The target is a RelE/ParE family toxin, from a type II toxin-antitoxin system of the Bacteroidota/Chlorobiota group. The site is a helical surface with aromatic and acidic side chains, bordered by a strand carrying positive charges. The binder is a nanobody, numbered sequentially along its chain.

Target: MSNLRKPIKVRLLKEAEEYFFAQSEKVQVKFHLAFDKVEAGHKGKWFEKLKGTDGLYEFRQSDHQKFYRVFAFWDSEERNTLIIGTHGFDKKSNKTPRKEIRKAEQIKRKYFETKISIK

Starting nanobody: QVQLQESGGGLVQAGDSLRLSCTTSGSTSRIYAMGWFRQAPGEEREFGASIIRGGYAKYADSVKGRFTISRDNAKNTVYLQMNSLKAEDTAVYYCAAHTGIDIFEVEDVNYWGQGTQVTVSS

Modelled complex:
Amino acid sequence: MSNLRKPIKVRLLKEAEEYFFAQSEKVQVKFHLAFDKVEAGHKGKWFEKLKGTDGLYEFRQSDHQKFYRVFAFWDSEERNTLIIGTHGFDKKSNKTPRKEIRKAEQIKRKYFETKISIK
Amino acid sequence: QVQLQESGGGLVQAGDSLRLSCTTSGSTSRIYAMGWFRQAPGEEREFGASIIRGGYAKYADSVKGRFTISRDNAKNTVYLQMNSLKAEDTAVYYCAAHTGIDIFEVEDVNYWGQGTQVTVSS
């Protein structure tokens, strides 16, 4: 029991969840497929680290209309390893906008500050 | 403000099938994910299966390949088709509903049904 790796779970914070629910059911299913793969420990282009950031990762989906992105970060707890989605946005170019990176890093800082205050 | 009503439990023999139903009523517009958990005597309540509004389903390893979750949005009903039942499937089965993106753990659940007993004799 205790000698297995901790389960990986994806959780979306409020803004990420709002973005997710604003998408079509087909796009929501695409994100769920990616979440399942990451939770199973698989690696792929649907979820990659953003170089030059403070530990940010990006979920990636697309259809014929748009490129969809959800930023995330890892949070290792006692029982679970969490992937915490910060917010989502529609990507309009190949380069991730710096303002979205700053927003995600701010959400990550707030997340951990709140966690420390509760302890 | 949301009520879940399970039906379809009972006593069966190993190898048999059962179909559980769960009908939702009340303020259901925010319910996104639904699922089934089960609790054997003396055990904690454990995840069995879940399905989101778009029809994407997930299963615990212990039931994968034998159980199928489905939903009928017109009837506000979620089903659990349980095939090739085993003695270790004996438990109270609880319907669960969540307003978030998925159900994995007891803490995810916003609303529970009353439970329906499934007993599998060997």

All structures here, and every gain, loss or tie in binding, are computed rather than measured.

In the starting design, which is the first lead, Tyr32 of CDR1 lies against the target's Phe20, Phe21 and Gln28. CDR2 contributes Ile52, Tyr56 and Lys58 around the target's His32 and Asp36. CDR3 sets Ile101 among hydrophobic residues and reaches the strand through Glu105 and Asp108.

## Trial 1: G100A

In the model, G100A seems not to matter for binding. This CDR3 position only grazes the target's Glu17 and Phe21, with or without the added methyl. Nearby, the binder's Tyr32 trades target Gln28 for His32, among other shifts with no net benefit. Gly100 stays.

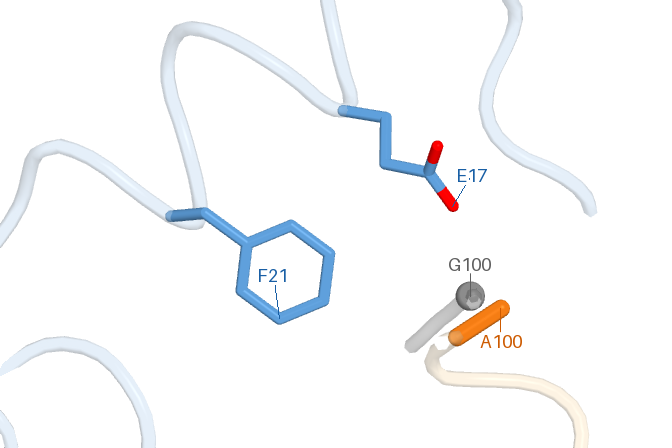
G100A beside target Glu17 and Phe21, with the old side chain gray, the new one orange and target residues blue, as in all close-ups. Dashes in these pictures mark polar contacts in a single prediction; the text follows the consensus of the predictions, so the two can differ.

## Trial 2: I101Y

After I101Y, the modelled interface is plausibly as stable as before. Ile101 in CDR3 nestles against the target's Leu12, Phe20, Phe21 and Phe35. Tyrosine gives up Phe21 but reaches Glu17 and hydrogen-bonds to the backbone of Val10. These changes may offset one another, and the edit is dropped.

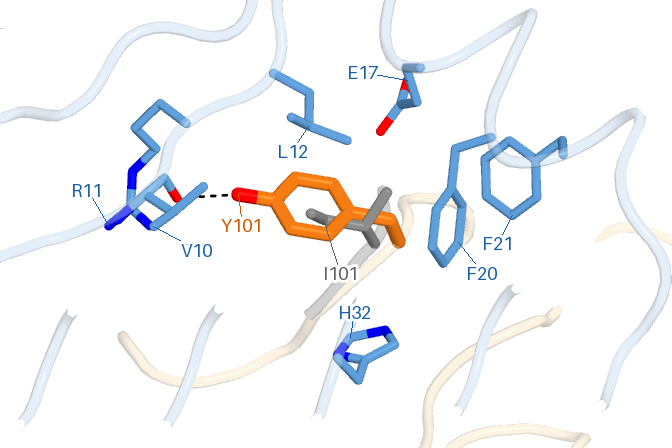
I101Y among target Val10, Leu12, Glu17, Phe20 and Phe21.

## Trial 3: Y32H

Y32H reduces predicted affinity relative to the current lead. The binder's tyrosine touches target Phe20 and Phe21 and hydrogen-bonds to Gln28, whereas the shorter histidine retains only Phe21. The lost contacts are a possible cause, though one substitution cannot establish that. Tyr32 stays.

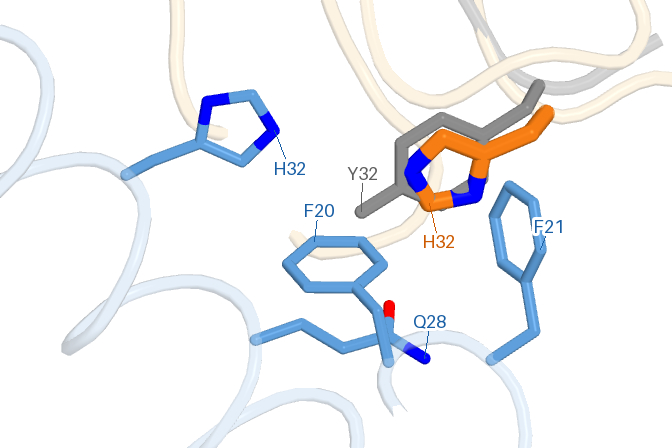
Y32H with target Phe20, Phe21, Gln28 and His32.

## Trial 4: T99S

The T99S variant's predicted affinity is maintained. Threonine and serine at this CDR3 position both merely brush the target's Phe21, so the missing methyl probably does little at the interface. The current lead is unchanged.

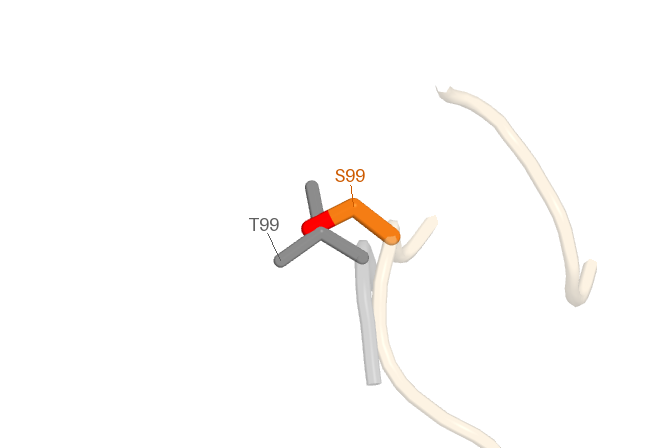
T99S, with no target residue close enough to draw.

## Trial 5: D102R+F104Y

D102R+F104Y is worth a look, because it improves predicted binding. In CDR3, Asp102 simply rests against the target's His32. Arginine keeps that contact, forms salt bridges with Asp36 and Glu39, and hydrogen-bonds to the Val10 backbone. Phe104 lies against target Glu39, while its replacement tyrosine contacts Asp36 and hydrogen-bonds to it.

Exchanging a negative charge for a positive one beside acidic residues makes chemical sense, as does adding a hydroxyl, but this trial cannot divide the credit. Both edits enter the current lead.

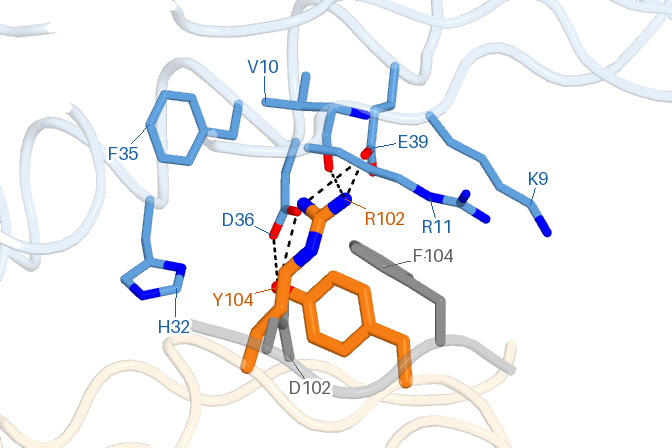
D102R+F104Y near target Val10, His32, Asp36 and Glu39.

## Trial 6: Y32R

Introduced into the current lead, Y32R is a neutral change for predicted binding. Like histidine earlier, arginine keeps target Phe21 and loses Phe20 and Gln28, so those losses alone cannot explain histidine's setback. Gains elsewhere may compensate, including a salt bridge from the binder's Glu105 to target Arg11. The edit is not kept.

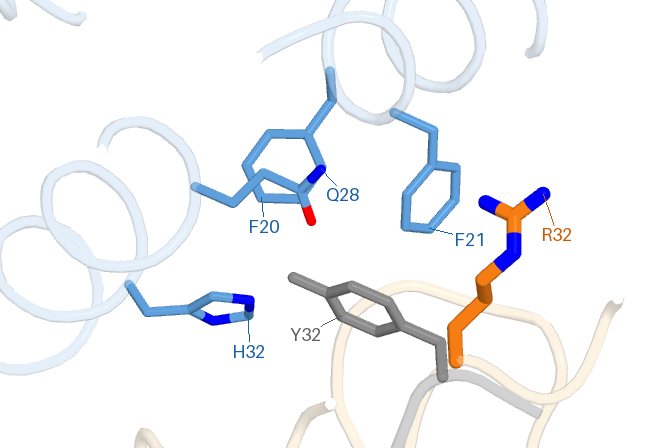
Y32R with target Phe20, Phe21, Gln28 and His32.

## Trial 7: R102Y

R102Y seems to hurt binding in the model. Tyrosine preserves the hydrogen bond to the target's Val10 backbone and lies against Val10, Arg11 and His32. Being uncharged, it cannot replace arginine's salt bridges to Asp36 and Glu39, which suggests that charge matters more here than bulk. Arg102 stays.

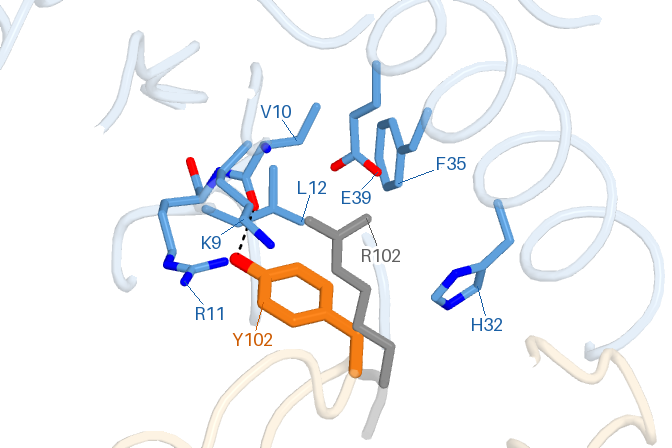
R102Y near target Val10, Arg11, His32 and Glu39.

## Trial 8: I101V

With I101V, the modelled interface is plausibly more stable. Valine, one carbon smaller, still meets the target's Leu12, Phe20 and Phe21, but loses Glu17, Phe35 and the backbone hydrogen bond to His32. Fewer contacts do not explain a gain, although a smaller side chain might let the loop settle more comfortably. Val101 joins the current lead.

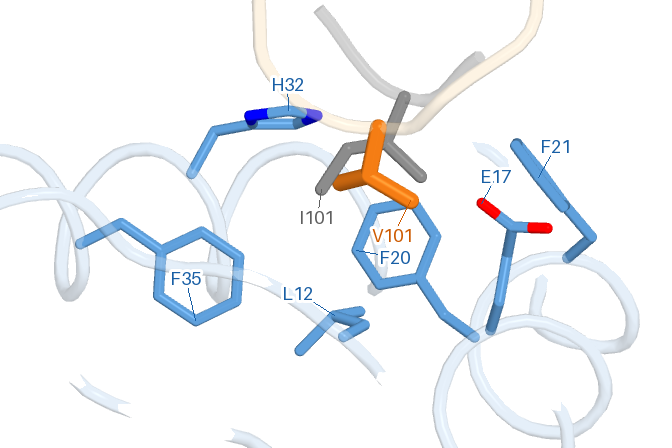
I101V among target Leu12, Glu17, Phe20, Phe21 and Phe35.

## Trial 9: E105D

E105D is neutral with respect to predicted affinity. The shorter aspartate keeps this CDR3 position's salt bridge to target Lys9, so either acid appears able to reach it. The current lead retains Glu105.

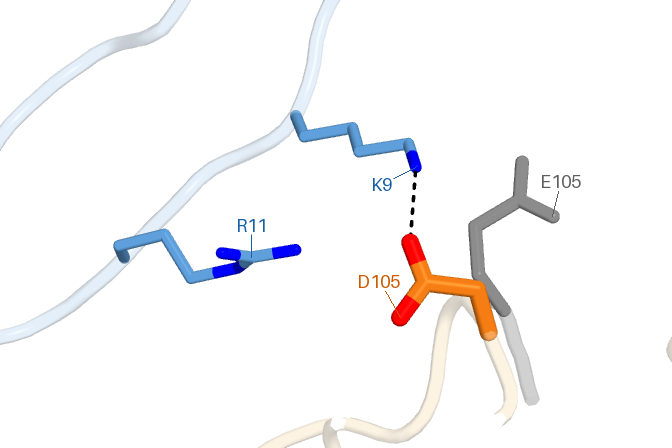
E105D beside target Lys9 and Arg11.

## Trial 10: G54R

Predicted affinity holds steady in the G54R variant. Gly54 in CDR2 scarcely reaches the target's Glu25, while arginine extends across Glu25, Lys26 and Val29 without forming a salt bridge. The extra contact may only just repay the cost of restraining a flexible side chain. Gly54 stays.

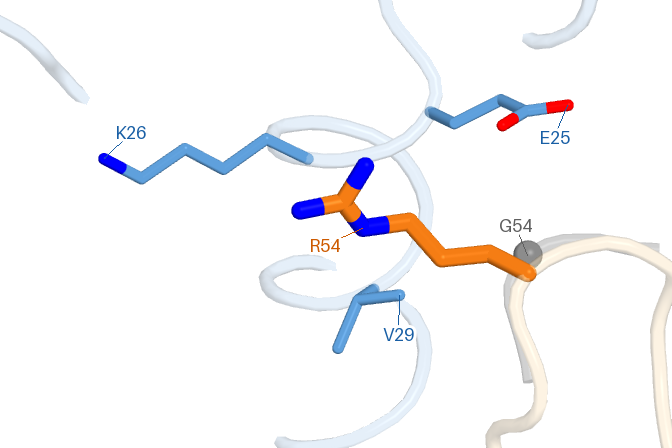
G54R with target Glu25, Lys26 and Val29.

## Trial 11: R102T

R102T deserves attention because it severely impairs predicted binding. In the current lead, Arg102 hydrogen-bonds to the target's His32, lies against Phe35 and pairs with Asp36 and Glu39. Threonine touches only Arg11, and the binder's Tyr104 also loses target Lys9, Glu39 and the Val10 backbone.

Both uncharged replacements fare worse than arginine, supporting a role for its salt bridges. The shorter one costs more, perhaps because it also unsettles the loop. Arg102 is retained.

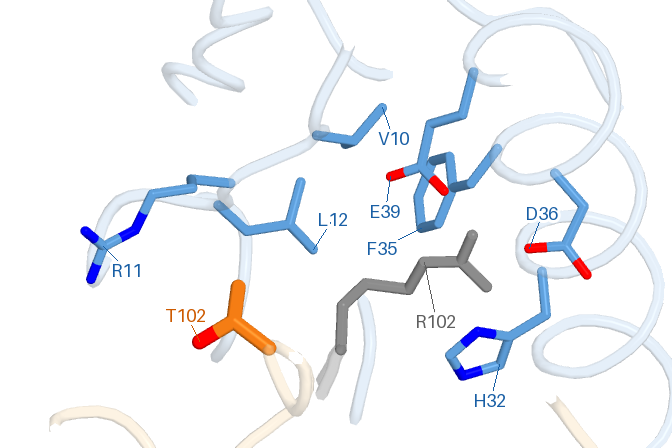
R102T near target Arg11, His32, Phe35, Asp36 and Glu39.

## Trial 12: A33I

Added to the current lead, A33I is an improvement for predicted binding. Neither alanine nor isoleucine at this CDR1 position makes lasting contact with the target, though the binder's Val101 gains contact with target Glu17. The larger side chain may support CDR3 from within the nanobody, but the contacts leave the cause open. Ile33 is carried forward.

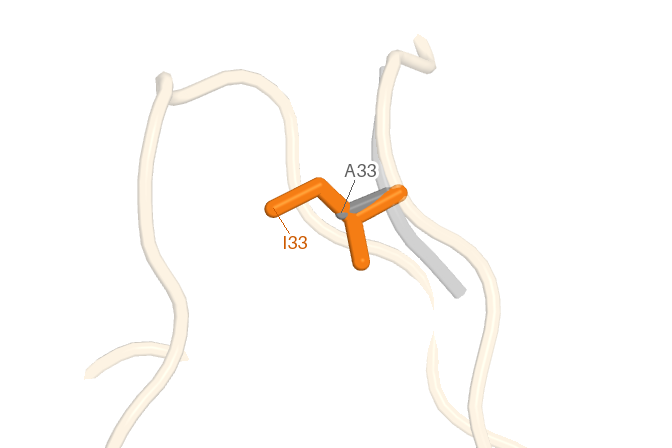
A33I, with no target residue near enough to be shown.

## Trial 13: I52T+V101S

I52T+V101S seems to make little difference to modelled binding. In CDR2, threonine rests on the target's His32 as isoleucine does. Serine at binder position 101 loses target Leu12, keeps Phe20 and Phe21, and adds hydrogen bonding to Glu17. Polar bonding may make up for lost hydrophobic contact, but the edits are not separated. Neither is kept.

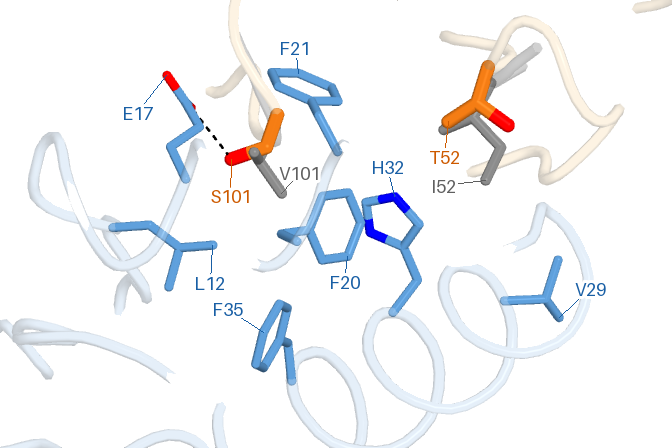
I52T+V101S near target Leu12, Glu17, Phe20, Phe21 and His32.

## Trial 14: G100L

After G100L, the modelled interface is plausibly much less stable. Leucine only skims the target's Glu17 and no longer reaches Phe21. Elsewhere, the binder's Tyr32 loses target Gln28, and its Tyr104 and Glu105 both lose Arg11. Since alanine is tolerated here, leucine's bulk probably disturbs how the loop sits. Gly100 stays.

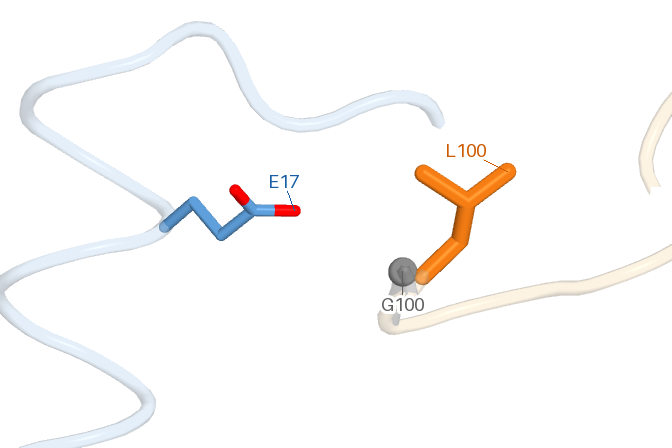
G100L beside target Glu17.

## Trial 15: I52L+V101K

I52L+V101K sharply reduces predicted affinity. In the current lead, Ile52 meets the target's His32, and Val101 meets Leu12, Glu17, Phe20 and Phe21. The variant yields no reliable binding arrangement, so its contacts cannot be read. A charged lysine may suit that largely hydrophobic patch poorly, but the leucine could also be responsible. Both edits are discarded.

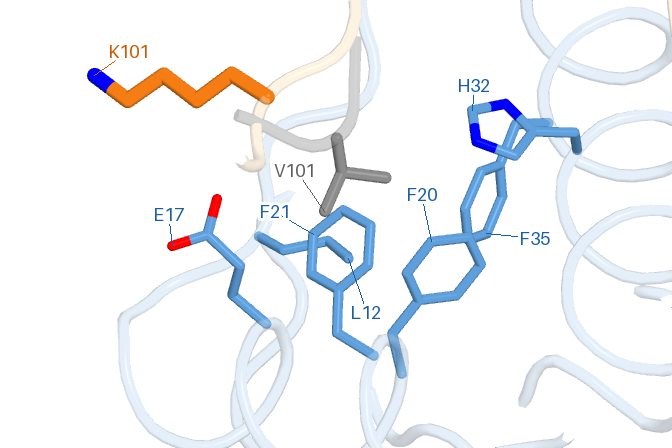
The V101K edit of this pair, with target Leu12, Glu17, Phe20, Phe21, His32 and Phe35.

## The resulting design

The best design overall is A33I+I101V+D102R+F104Y. It is predicted to bind far better than the start, with a confidently modelled interface.

Final nanobody: QVQLQESGGGLVQAGDSLRLSCTTSGSTSRIYIMGWFRQAPGEEREFGASIIRGGYAKYADSVKGRFTISRDNAKNTVYLQMNSLKAEDTAVYYCAAHTGVRIYEVEDVNYWGQGTQVTVSS

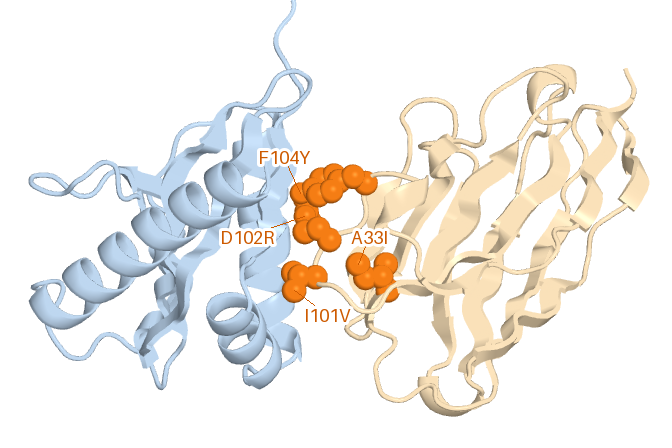
The whole final complex, with the target pale blue, the binder pale orange and side chains that differ from the start as orange spheres.

## What this target wants

The predictions favor charge matching on both the helix and the strand. The clearest case is a long, positive side chain at binder position 102, where arginine pairs with target Asp36 and Glu39, as does the binder's Lys58. Acids at binder positions 105 and 108 answer the strand's Lys9 and Arg11. Between these regions, the binder's Tyr104 hydrogen-bonds to target Glu39 and the Val10 backbone, though its own contribution is never isolated.

Against the target's Leu12, Phe20 and Phe21, the predictions prefer a compact valine at binder position 101, while leaving room for other uncharged residues. The binder's Tyr32 covers the neighboring aromatic surface, Ile52 and Tyr56 rest on target His32, and Ile33 appears to help indirectly.

The changes to avoid, by these predictions, are tyrosine or threonine in place of Arg102, histidine at binder position 32, a bulky leucine at 100, and the combination of Leu52 with Lys101. Extra contact alone, as at binder position 54, is not enough to raise predicted affinity.